# Substitutions in a minibinder against a FAS1-like dehydratase domain

The target was a bacterial FAS1-like dehydratase domain-containing protein.

Target sequence: MFPLPDSYASFKIKRLLNFRSRRISVQSLQTQFPNFIGAEAEPPRVARYAVNEAMIRNWVEAHDDRNSIYVDAEAARSTGRRDVVCPPAMISTWVMAGYRRYRQVQQLRADGASEDFAYSRLLGLLDEAGYTSVVATNVEQEYFAELSPGDHVTAYFTIEAISPFKQTALGHGCFITLFKKYVDQDGKTLVEERFRLLRFKPDAQTDTKPEAQEVIA

Starting minibinder: GKPLFESADAKLEKIGDKMKLTLTVIYDNGGIEYSITMPAETSKEKAKSYIDALEENMIIELKKVLSPEQVEKAKKKIKEKLKELKEEVEAQ

All structures and changes in binding described here were computed, and none was measured.

## Step 1: E45Y

Set against the starting design, which served as the first reference, E45Y was predicted to bind far more weakly. In the binder's first helix, E45 had formed a hydrogen bond with target N67 and a salt bridge with target R81, whereas tyrosine only grazed N67. Trading those polar contacts for a bulky, uncharged ring probably caused the loss. The reference was kept.

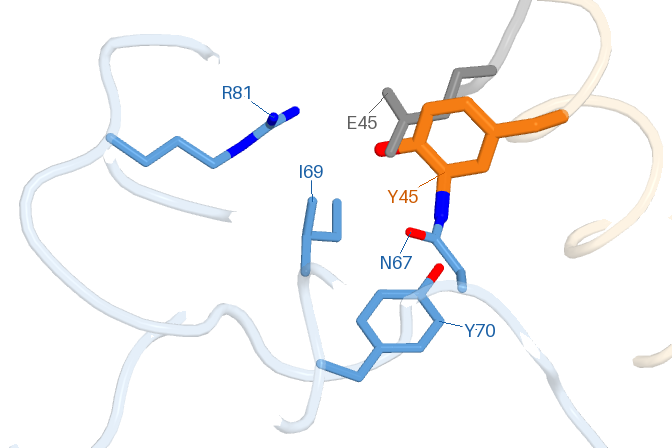
E45Y near target N67, I69, Y70 and R81, with the old side chain in gray, the new one in orange and target residues in blue. The close-ups each come from a single predicted structure, whose polar contacts are dashed; the text counts only contacts that most of the models share.

## Step 2: A53S

In predicted binding, A53S had the advantage over the reference and replaced it. Alanine, in the first helix, had packed against target A89, which the more polar serine only brushed. Elsewhere, binder E45 lost its hydrogen bond to target N67, and binder S49 its packing on target P88. Binder D52 also no longer lay close to target D65. Relief of that like-charge repulsion may have helped, but the contacts at position 53 did not explain the gain.

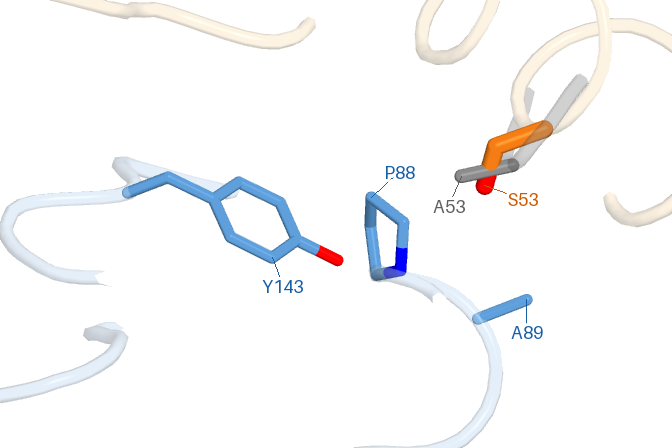
A53S beside target P88, A89 and Y143.

## Step 3: G31E/S53N

G31E/S53N sent predicted binding sharply downward. G31, in the third strand, had lain lightly against target A136, T137, V215 and I216, while glutamate found no stable partner. N53 grazed target A89, as serine had, and also Y143.

The binder shifted, gaining contacts with target L170, T137 and A136 through Y27, I32 and E61, but losing the packing of K18 on target E142 and of N29 on target L170. Either larger side chain might have forced the move, and the step could not separate them. Neither was kept.

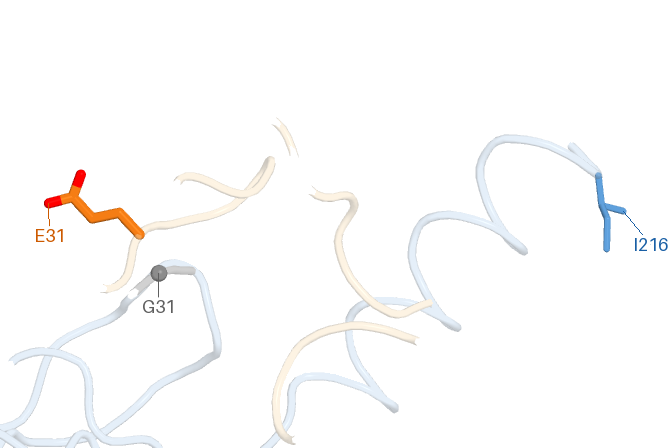
G31E with target I216.

## Step 4: K46M/N57Q

The K46M/N57Q variant was predicted to bind better than the reference. K46, in the first helix, had made a salt bridge with target E146 but also sat near the positive charge of target R81. Methionine gave up both the attraction and the repulsion and packed on target P88, plausibly a favorable exchange. Further along the helix, neither asparagine nor glutamine at 57 held a steady contact. The gain belonged to the pair, and both entered the new reference.

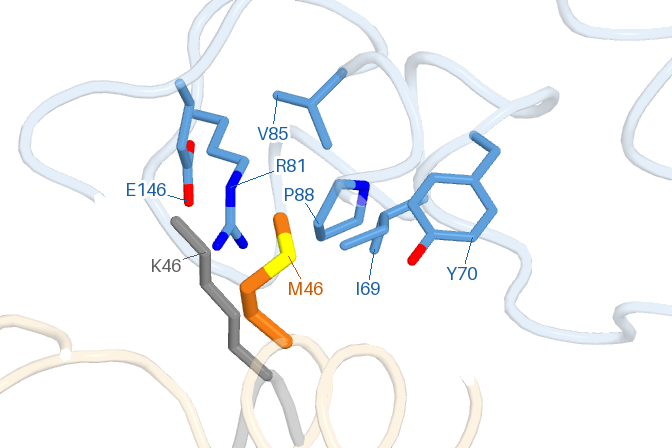
K46M among target I69, Y70, R81, V85, P88 and E146.

## Step 5: Y27H

Between Y27H and the reference, the modelled advantage lay with the reference, which was retained. Y27, in the second strand, had just reached target V135, and the smaller, more polar histidine made no lasting contact. New packing of binder I32 on target T137 did not compensate. The tyrosine may have helped cover a hydrophobic patch or supported the binder's own fold.

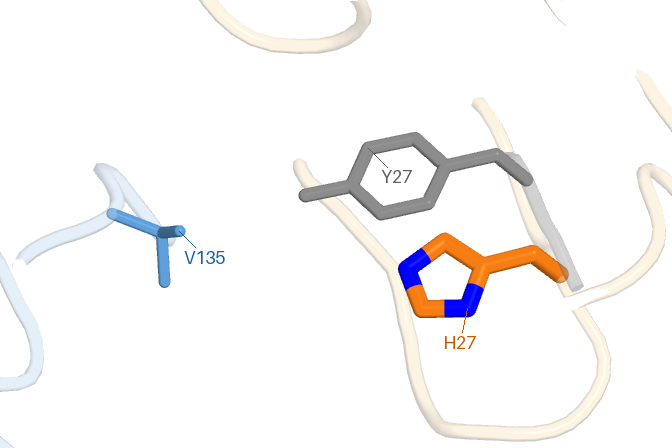
Y27H near target V135.

## Step 6: T37Q

T37Q left predicted binding about level and was not adopted. Both threonine and glutamine, in the third strand, made backbone hydrogen bonds with target Q141 and Y143 and packed on E142. Pairing between strands relies on main-chain atoms, which probably explained why the side chain could change.

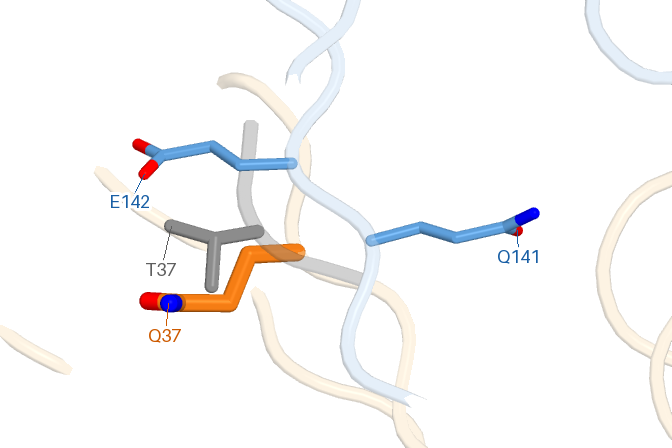
T37Q alongside target Q141 and E142.

## Step 7: I78V

The I78V variant was indistinguishable from the reference in computed binding and was set aside. Position 78 lay in the second helix, where neither residue engaged the target steadily. Removing a methylene group there apparently mattered little to the interface.

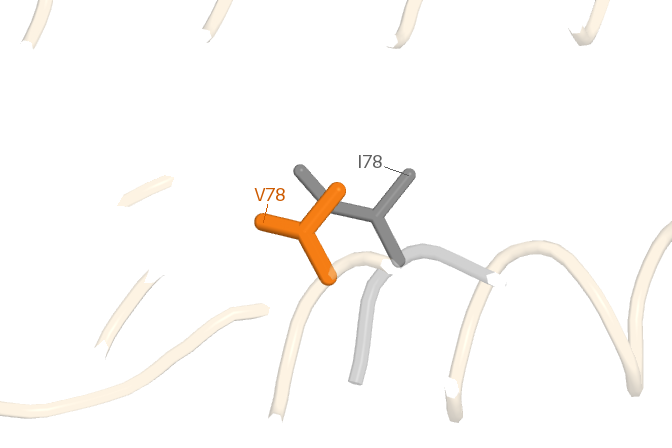
I78V, with no target residue close enough to be drawn.

## Step 8: Y34E

Y34E tied with the reference in predicted binding, so tyrosine stayed. From the third strand, Y34 had packed on target V139 and Q141 and formed a hydrogen bond with Q141. Glutamate preserved only the V139 contact. The tie suggested that the ring and its interaction with Q141 were dispensable.

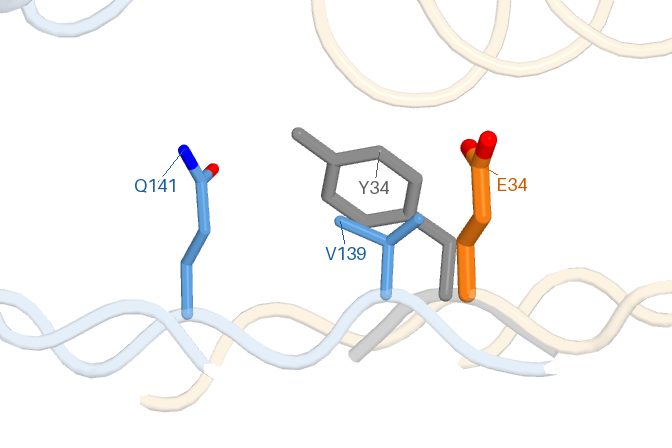
Y34E against target V139 and Q141.

## Step 9: K18M

With K18M, predicted binding fell steeply, and the substitution was discarded. K18, in the second strand, had formed a salt bridge with target E142. Methionine, of similar length but uncharged, made only glancing contact with target E142 and Y143. The positive charge therefore seemed to be what this position contributed.

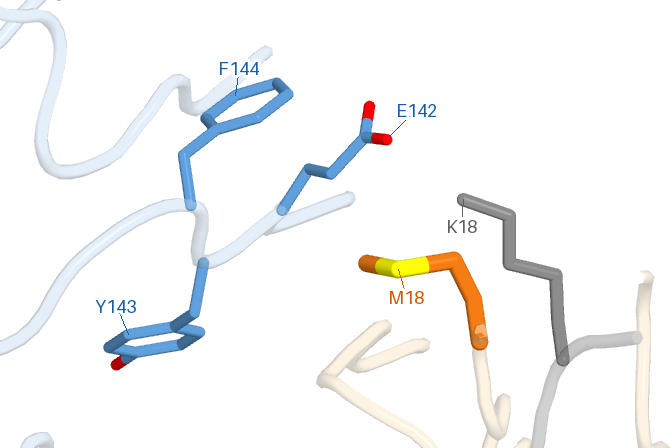
K18M near target E142, Y143 and F144.

## Step 10: V25P

The V25P variant was predicted to bind about as well as the reference and was not carried forward. V25, in the second strand, had brushed target I216, and proline lost that contact. Binder I32 gained packing on target A136, while binder E61 and V65 lost theirs on target A136 and V135. Proline often disrupts strands because it lacks an amide hydrogen, but no net cost appeared here.

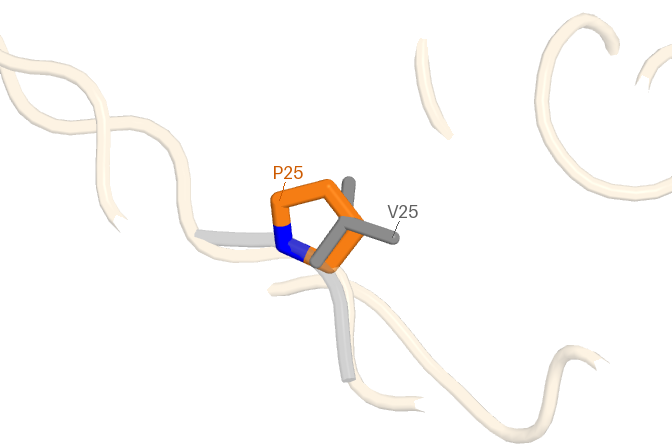
V25P, with the old binder laid onto the new pose and no target residue near enough to be drawn.

## Step 11: S43D

S43D won the comparison in predicted binding and became the reference. In the loop before the first helix, serine had made only slight contact with target R81, whereas aspartate formed a salt bridge with it. The gain most likely came from placing a carboxylate within reach of the arginine's positive charge.

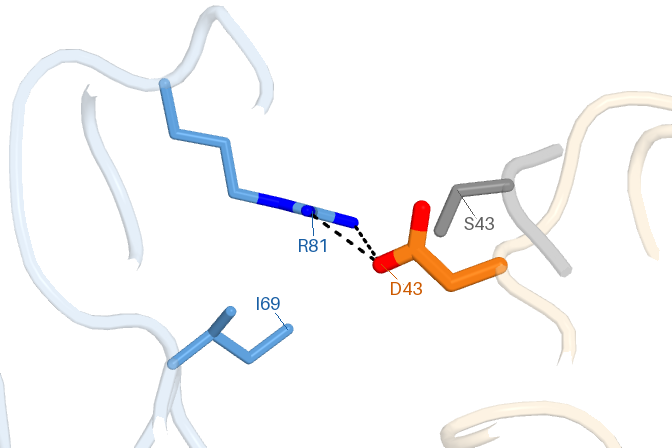
S43D beside target I69 and R81.

## Step 12: E45K

E45K moved predicted binding in neither direction, and glutamate was retained. By this stage E45 merely packed on target N67, and lysine did the same. With binder D43 now pairing with target R81, the charge at 45 appeared to matter little. The tyrosine of step 1 had been tested in a different setting, where E45 still made that salt bridge.

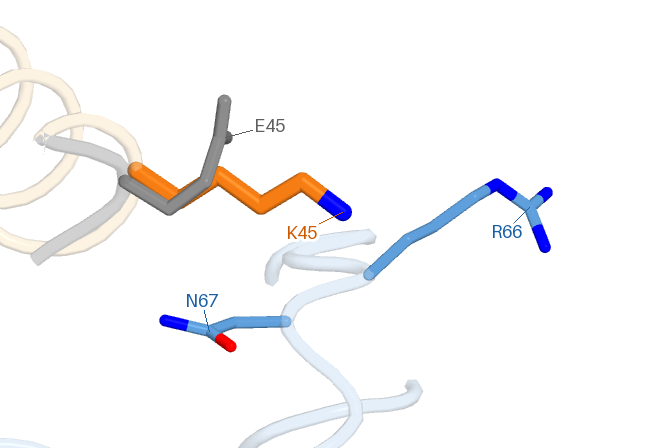
E45K near target R66 and N67.

## Step 13: I32L

The I32L variant matched the reference in modelled binding and was not kept. Isoleucine, in the third strand, had lightly touched target A136, T137 and I216. Leucine, its differently branched isomer, packed more fully on A136 and T137, but the closer fit brought no evident benefit.

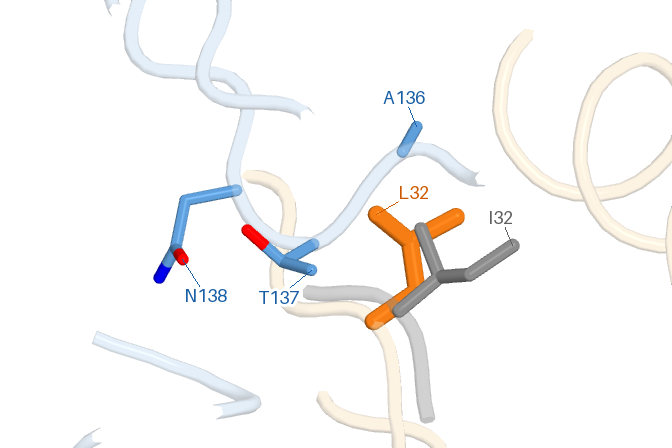
I32L alongside target A136, T137 and N138.

## Step 14: M46S/Q57F

M46S/Q57F and the reference drew even in predicted binding, so neither substitution was adopted. Serine gave up methionine's packing on target P88 and only skimmed target N67, I69, Y70 and R81. Phenylalanine packed on target V139, where glutamine had held no contact. Binder E45 also gained a backbone hydrogen bond with target N67, and binder S49 packed on target Y70.

New packing may have offset what was lost. Alternatively, position 46 may mainly have needed to avoid a positive charge near R81, which serine and methionine both did.

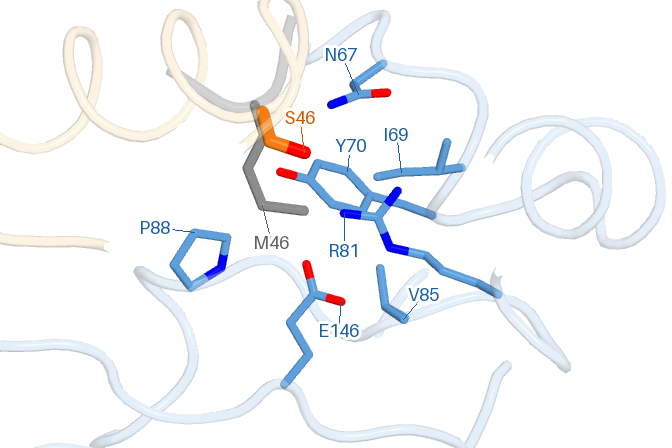
M46S among target N67, I69, Y70, R81 and P88.

## Step 15: E45D

Predicted binding held steady with E45D, and the reference stood. The shorter aspartate packed on target N67 just as glutamate had. Together with E45K, this suggested that the position now accepted charged side chains of either sign and of different lengths.

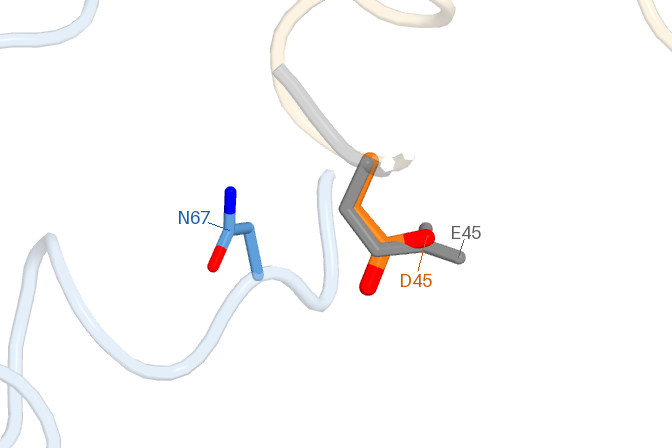
E45D beside target N67.

## Step 16: E61N

The E61N variant could not be told from the reference in computed binding and was passed over. E61, in the first helix, had packed on target A136 and F195, while the shorter, neutral asparagine reached only A136. Neither the charge nor the F195 contact seemed essential.

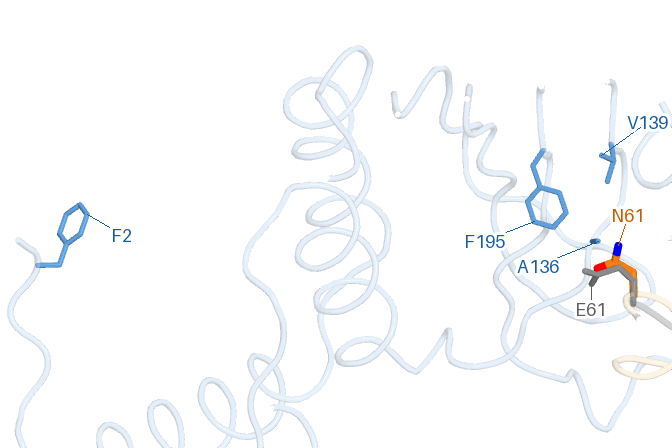
E61N near target F2, A136, V139 and F195.

## Step 17: E61Y

The predicted comparison of E61Y with the reference was a tie, and glutamate remained. Tyrosine lost the packing on target F195 but packed on A136 and formed a hydrogen bond with its backbone. The binder shifted, bringing I32 against target A136 and T137 and M46 against target Y70, while V65 left target V135. The ring seemed to rearrange the interface without improving it.

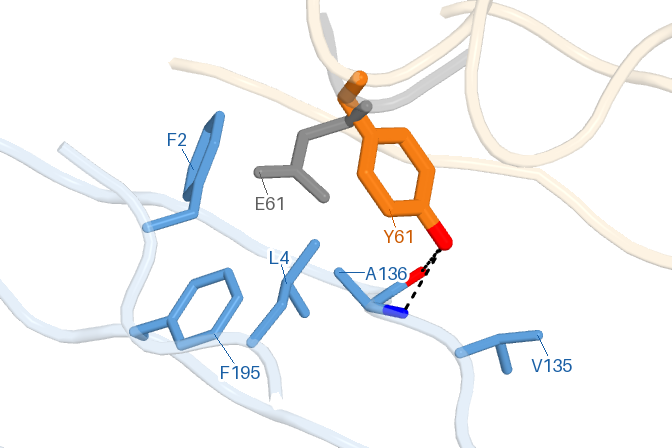
E61Y among target F2, L4, V135, A136 and F195.

## Step 18: V25W

V25W lowered predicted binding and was rejected. Tryptophan lost valine's light contact with target I216, and the binder shifted. Binder Y34 left target Q141 for N138 and the backbone of A136, binder I32 packed on target T137, and binder N29 lost target L170. Since proline had lost the I216 contact without penalty, the bulk of tryptophan and the accompanying displacement were the likelier cause.

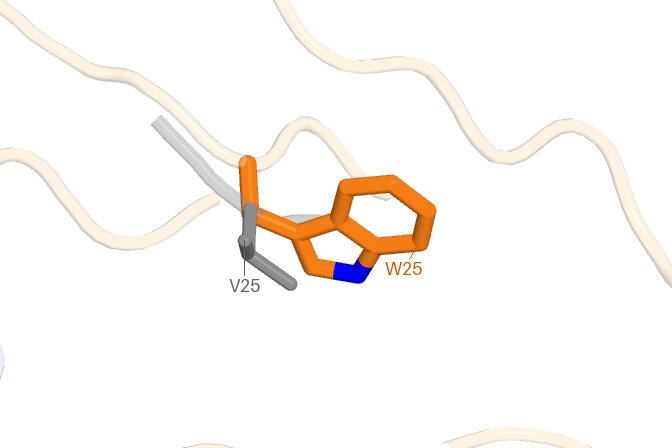
V25W, with no target residue within drawing distance.

## The final design

The best design was the reference established in step 11, carrying S43D/K46M/A53S/N57Q. It was predicted to bind far better than the starting design, and its interface was modelled with confidence.

Final sequence: GKPLFESADAKLEKIGDKMKLTLTVIYDNGGIEYSITMPAETDKEMAKSYIDSLEEQMIIELKKVLSPEQVEKAKKKIKEKLKELKEEVEAQ

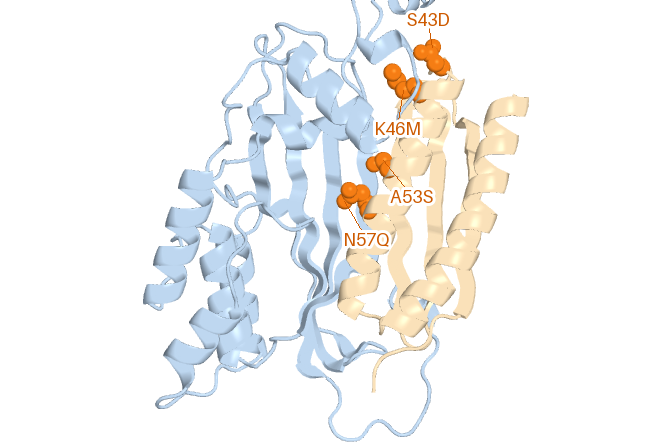
The whole final complex, with the target in pale blue, the binder in pale orange and the side chains that differ from the start as orange spheres.

## What the predictions favored for this target

The favored interface rested on a strand pairing, in which binder E33, S35 and T37 made backbone hydrogen bonds with target T137, V139, Q141 and Y143. Packing surrounded it: binder I36 and Y50 met target Y143, M46 and Y50 met target P88, N29 met target L170, and V65 met target V135. Binder S49 added a hydrogen bond to target D65.

The clearest side-chain preferences were for complementary charge, with lysine at binder position 18 facing target E142 and aspartate at 43 facing target R81. The predictions also favored serine over alanine at 53 and tyrosine over histidine at 27. An uncharged residue at 46 appeared suitable, although it was tested only together with changes at 57. Positions 32, 34, 37, 61 and 78 tolerated the substitutions tried, as did 45 with charged residues once D43 was present.

The predictions argued against removing the charge at 18, placing tyrosine at 45 while its glutamate paired with target R81, and introducing the larger side chains of V25W or G31E/S53N, which displaced the binder. Added packing alone was no reliable sign of better predicted binding.